The starting design is a nanobody of 113 residues that sits against loops and neighboring helices of its target, a heavy metal-associated domain protein from Eubacteriales. Every structure and every verdict on binding here comes from prediction, and none has been measured.

Target sequence: MASADTMGEVMIVSKQSAYFKVPGLDGKHEIKKIKQGLDEIPGVLSVSANGQKDQVAVDYDSSGTNVSAIEKHLRNIGVDAQLISNQDHIM

Starting nanobody: DVQLVESGGGLVQPGGSLRLSCAASESDFSTRGMAWYRQGPGEQRELVAVIYSKGTTYYADSVKGRFTISRDNAKNMVYLLMSNLRPEDTAVYYCNRGSGNPWGQGTQVTVSS

The two are predicted to dock like this:
Amino acid sequence: MASADTMGEVMIVSKQSAYFKVPGLDGKHEIKKIKQGLDEIPGVLSVSANGQKDQVAVDYDSSGTNVSAIEKHLRNIGVDAQLISNQDHIM
Amino acid sequence: DVQLVESGGGLVQPGGSLRLSCAASESDFSTRGMAWYRQGPGEQRELVAVIYSKGTTYYADSVKGRFTISRDNAKNMVYLLMSNLRPEDTAVYYCNRGSGNPWGQGTQVTVSS
Repeated sequence: MASADTMGEVMIVSKQSAYFKVPGLDGKHEIKKIKQGLDEIPGVLSVSANGQKDQVAVDYDSSGTNVSAIEKHLRNIGVDAQLISNQDHIM
Repeated sequence: DVQLVESGGGLVQPGGSLRLSCAASESDFSTRGMAWYRQGPGEQRELVAVIYSKGTTYYADSVKGRFTISRDNAKNMVYLLMSNLRPEDTAVYYCNRGSGNPWGQGTQVTVSS
């Protein structure tokens, strides 16, 4: 496992996970819209959605983006999301 | 592989302007957000601005109102117009997608009298 500073040809990243409550997260279309919108954010690594819990989880590189940029983009695409938590994943 | 090449940096006096350019090799440029970052002496790299495929933007508070990010999807270009430059804007500026893409060489901006 390499630290953030040891791989010159591959960016070693500080991974974090932001969890959002998205009221009314149902249907295939809404989930697809949210995943596509989040995937275009520079620094987002992966997105998962749970329609039963009205939750979206965003794994991201904290050197590439931040919660403020993620929240702004969600508003720009018309998604009403409330941050539940943001967790740091060292290693 | 997406390769990003930054240009347009230079030495400028406080209050001056510069326009940075970022040329991208294409695979999914038109569907992805693109960002400018900067790293000052002894500092960590920080996000400066983002522009998304449909043209919406994000700016760090430190540059709001002074910097404008734009894109030309036909040419696979991203630009950063920097106005009213300050000494604290001195940094190497990088263009990146941020998602594990290698960083380029960057372009040096120096704001000094």

Residues are numbered sequentially along each chain, not by an antibody scheme. The binder's A35 and V50 rest on target P42. On either side of that proline, backbone hydrogen bonds join binder G33 to target E40 and binder R97 to target G43. In CDR2, Y52 lies against target E40, I41 and H73, and S53 hydrogen-bonds to E40, while T56 and Y58 meet the target helix that carries S68 and N76. The binder's Y37 and S99 hydrogen-bond to the target backbone at G64 and V44, respectively.

Each round makes one substitution in the incumbent, the best design so far.

## Round 1: position 52

Binder Y52 lies against target E40, I41 and H73. What follows from Y to D at position 52?

Prediction: The substitution is computed to be strongly unfavorable, and the nanobody can no longer be placed reliably. Aspartate gives up the broad ring and may also be repelled by target E40.

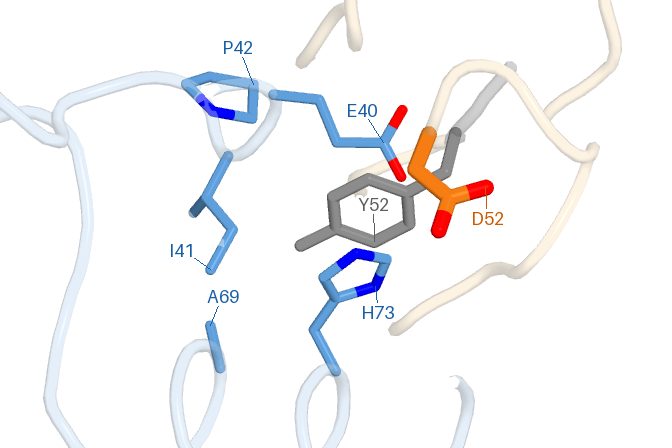
Y to D at position 52, overlaid on the earlier pose, with the old side chain gray, the new one orange, and target E40, I41, P42 and H73 blue. Here and below, any dashes link polar atoms that lie close in one sampled model; a bond that most other predictions lack is treated as absent in the text.

## Round 2: position 53

Binder S53 hydrogen-bonds to target E40. How does S to K at position 53 fare beside this acid?

Prediction: Predicted affinity is much lower, with no dependable binding geometry. Opposite charges pair well only when the geometry allows, and lysine may be too long for a place that serine fits.

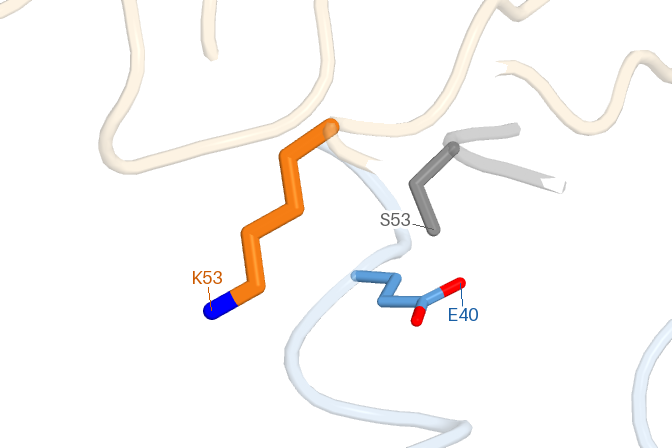
S to K at position 53, beside target E40.

## Round 3: position 99

In CDR3, S99 hydrogen-bonds to the backbone of target V44. What does S to R at position 99 do?

Prediction: Predicted affinity is about the same. Arginine forms a salt bridge with target D39, and the backbone of binder G33 gains a hydrogen bond to target E40. These gains seem only to offset the lost serine contact, and the incumbent keeps S99.

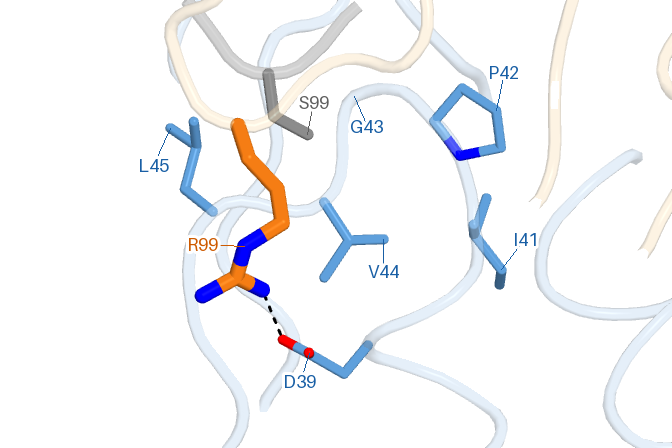
S to R at position 99, with target D39, V44 and L45.

## Round 4: position 32

R32, in CDR1, only grazes target D39 and E40. What comes of R to Y at position 32?

Prediction: The variant is expected to be a far weaker binder, and its placement is uncertain. Arginine may complement the two acids even with little direct contact, since charge acts at a distance.

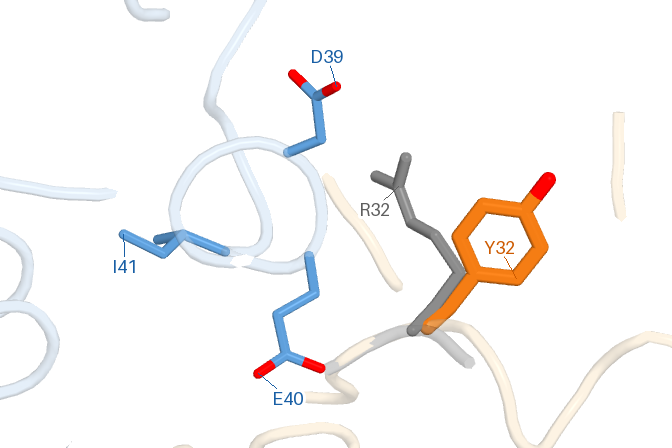
R to Y at position 32, overlaid on the earlier pose near target D39, E40 and I41.

## Round 5: position 58

Y58, in CDR2, covers target S68, A69 and K72. What happens with Y to G at position 58?

Prediction: The calculation disfavors it and yields no trustworthy complex. Having no side chain, glycine probably leaves this helix face uncovered and may loosen the binder's backbone.

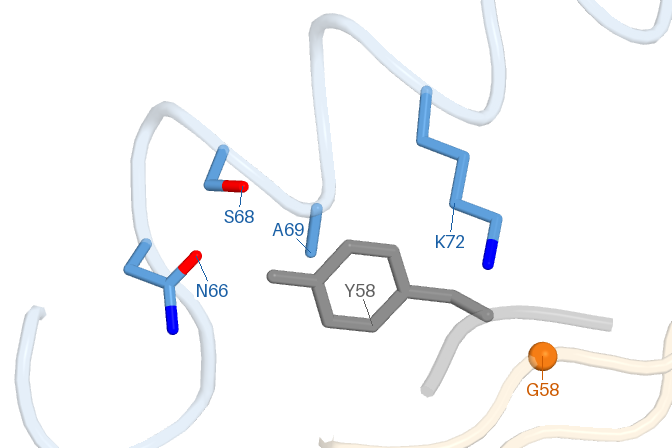
Y to G at position 58, facing target S68, A69 and K72.

## Round 6: position 58

At the same contact with target S68, A69 and K72, what about Y to H at position 58?

Prediction: This is expected to reduce affinity, and the pose is left in doubt. Histidine is aromatic, but its smaller, more polar ring apparently cannot stand in for tyrosine.

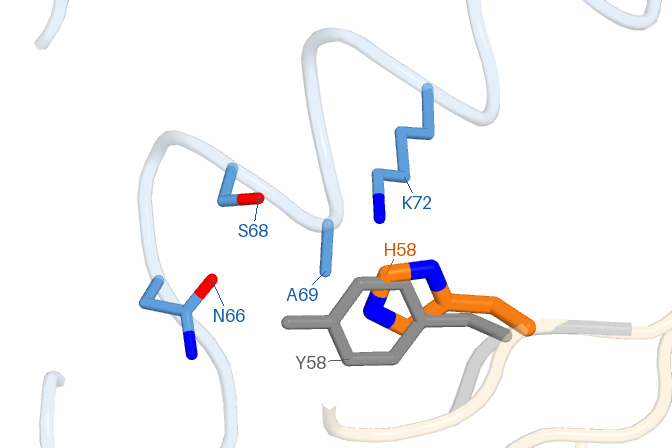
Y to H at position 58, with target N66, S68, A69 and K72.

## Round 7: position 33

G33, in CDR1, bonds backbone to backbone with target E40. How does G to D at position 33 turn out?

Prediction: It is computed to be highly unfavorable, with no clear docking arrangement. Such a close approach probably leaves little room for a side chain, and an acid beside target E40 may add repulsion.

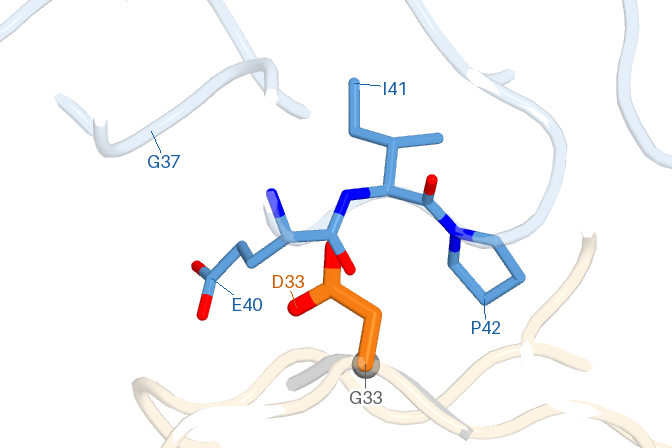
G to D at position 33, overlaid on the earlier pose by target E40, I41 and P42.

## Round 8: position 58

Binder Y58 presents a flat ring to target S68, A69 and K72. What is the effect of Y to L at position 58?

Prediction: Predicted affinity is far lower, and no reliable pose emerges. Hydrophobicity alone seems insufficient here, although the contacts do not explain why leucine fares worse than glycine.

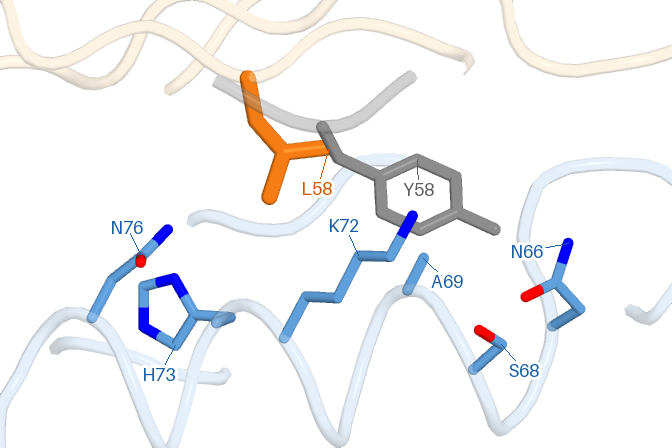
Y to L at position 58, near target S68, A69, K72 and H73.

## Round 9: position 33

Return to binder G33 and its backbone bond with target E40. What does G to Y at position 33 bring?

Prediction: It is strongly disfavored by the calculation, which cannot settle the nanobody on the target. With an acid and a neutral ring both costly, lack of space is the likelier shared cause.

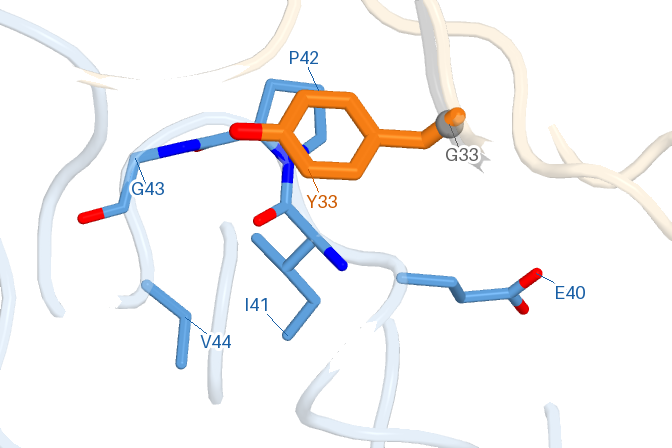
G to Y at position 33, overlaid on the earlier pose along target E40 to V44.

## Round 10: position 52

Binder Y52 touches target E40, I41 and H73. What results from Y to F at position 52, which removes the hydroxyl?

Prediction: This is expected to reduce affinity sharply, and the binding mode becomes uncertain. The hydroxyl appears to matter, though the tyrosine's packing contacts do not reveal why.

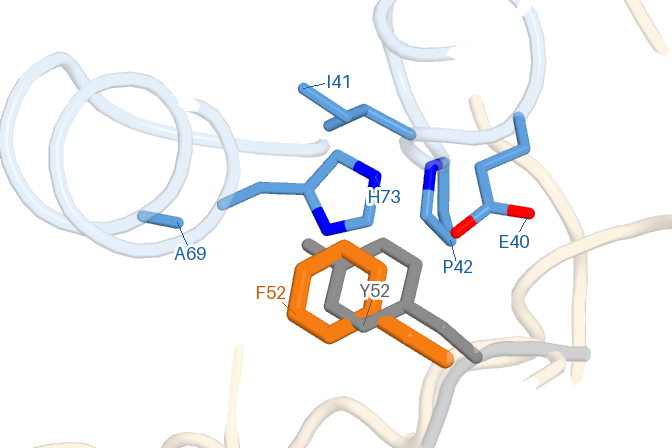
Y to F at position 52, among target E40, I41, P42 and H73.

## Round 11: position 98

G98, in CDR3, lightly brushes target P42, G43 and G64. Where does G to I at position 98 lead?

Prediction: The variant is expected to be a much weaker binder, with no convincing placement. A branched side chain may crowd the target loop or distort the backbone next to binder R97.

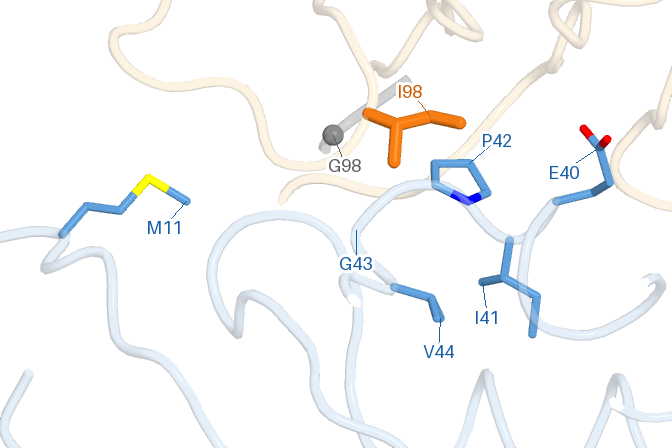
G to I at position 98, near target P42, G43 and V44.

## Round 12: position 100

G100, also in CDR3, makes no lasting contact with the target. What follows from G to L at position 100?

Prediction: The substitution is expected to enhance affinity. Leucine settles against L45 on a target strand, probably burying hydrophobic surface that glycine leaves exposed. This variant becomes the incumbent.

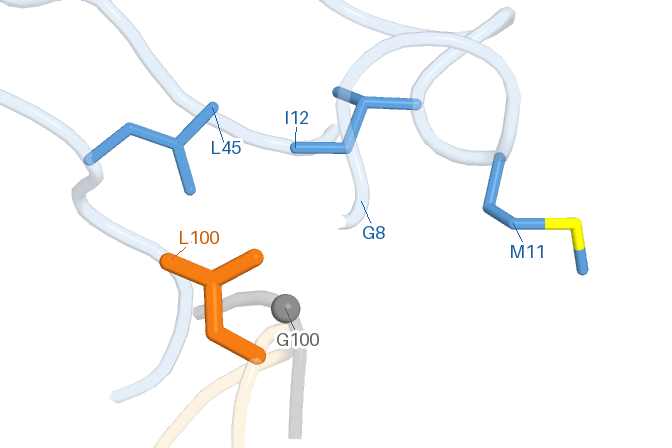
G to L at position 100, with target M11, I12 and L45.

## Round 13: position 32

Binder R32 skims target D39 and E40. With L100 in place, how does R to T at position 32 fare?

Prediction: Predicted affinity is much lower, and the complex is poorly defined. Small and large neutral replacements are both costly, which suggests that arginine's charge or reach matters.

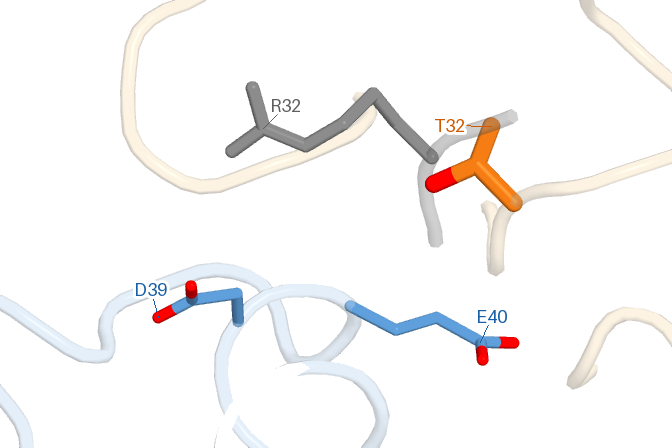
R to T at position 32, beside target D39 and E40.

## Round 14: position 52

Binder Y52 rests on target E40, I41 and H73. What about a neutral amide, Y to N at position 52?

Prediction: It is computed to be very unfavorable, leaving no credible pose. Alongside aspartate and phenylalanine, this suggests that the site needs the ring and its polar tip together.

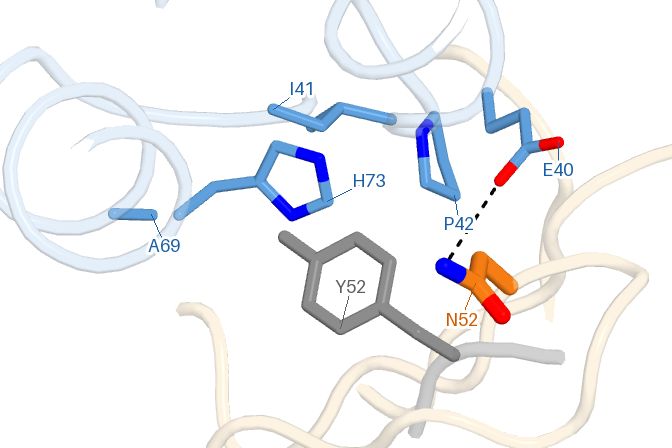
Y to N at position 52, with target E40, I41, P42 and H73.

## Round 15: position 56

T56, in CDR2, leans on target N76. What does T to L at position 56 do?

Prediction: It is favored by the calculation, and L56 joins L100 in the incumbent. Leucine still touches target N76, perhaps covering it more fully. Binder Y58 gains a hydrogen bond to target S68, while the backbone of binder T57 loses one to target K72, so a small shift of CDR2 may contribute.

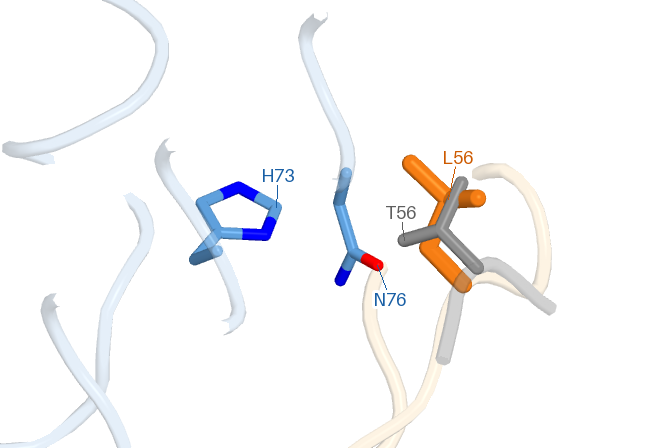
T to L at position 56, near target H73 and N76.

## Round 16: position 101

N101, in CDR3, has no persistent partner on the target. What happens with N to G at position 101?

Prediction: This is expected to reduce affinity greatly. Glycine finds no steady partner either, and binder Y58 loses its hydrogen bond to target S68. Local contacts do not explain the result, though a more flexible CDR3 might. The incumbent keeps N101.

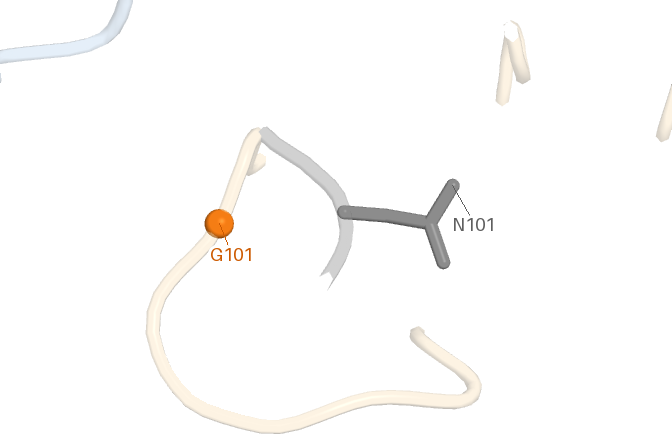
N to G at position 101, with the old binder overlaid on the new pose and no target residue near enough to draw.

## Round 17: position 31

T31, in CDR1, makes glancing contact with target E40. What comes of T to I at position 31?

Prediction: Predicted affinity is higher, and I31 enters the incumbent. Isoleucine also just grazes target E40, while the backbone of binder T57 regains its hydrogen bond to target K72. The benefit may be indirect, perhaps through the shape of CDR1.

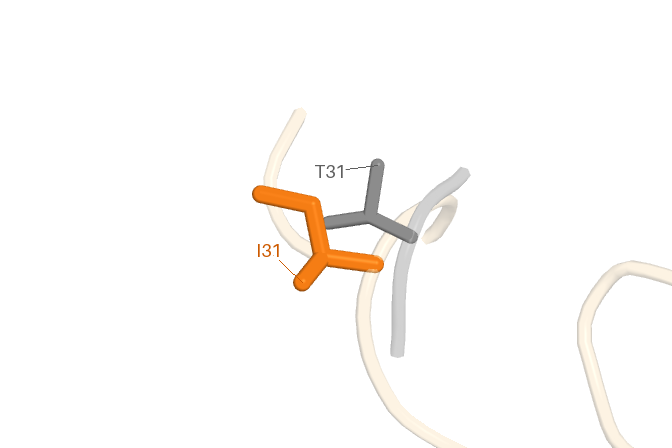
T to I at position 31, with no target residue close enough to show.

## The resulting design

The best design overall carries T to I at position 31, T to L at position 56 and G to L at position 100. It is expected to be a far stronger binder than the start, and its interface is modelled with confidence.

Final nanobody: DVQLVESGGGLVQPGGSLRLSCAASESDFSIRGMAWYRQGPGEQRELVAVIYSKGLTYYADSVKGRFTISRDNAKNMVYLLMSNLRPEDTAVYYCNRGSLNPWGQGTQVTVSS

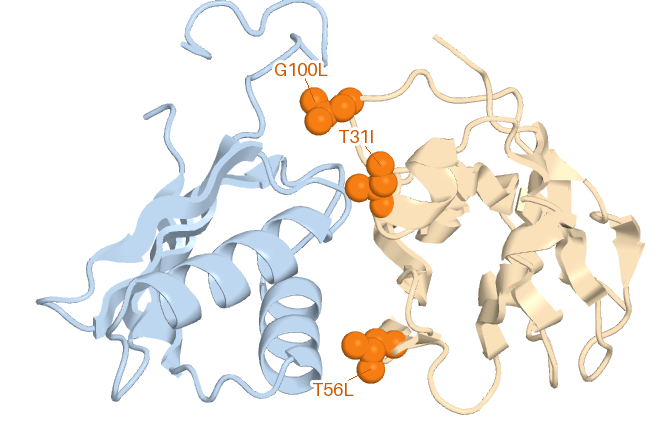
The whole final complex, with the target pale blue, the binder pale orange and the substituted side chains as orange spheres.

## What this target wants

The predictions favor a binder that fits closely around the target's P42 loop. Binder A35, V50 and Y52 surround the proline, G33 and R32 hydrogen-bond to the target backbone at E40 and D39, respectively, and Y37 holds target G64. Along the adjacent helix, binder Y58 covers target S68, A69 and K72, and the backbone of binder T57 bonds to target K72 and N76.

Among the residues tried, the calculation prefers tyrosine at binder positions 52 and 58, glycine at 33 and 98, arginine at 32, a small serine at 53 and asparagine at 101. Position 99 accepts arginine or serine, the latter bonding to target D61 in the final model. The predicted gains come from larger aliphatic side chains at the margins: leucine at 100 against target L45, leucine at 56 against target N76, and isoleucine at 31.

The predictions argue against adding bulk where the backbones approach closely, trading the tyrosines even for similar rings, or assuming that a residue with little target contact is free to change.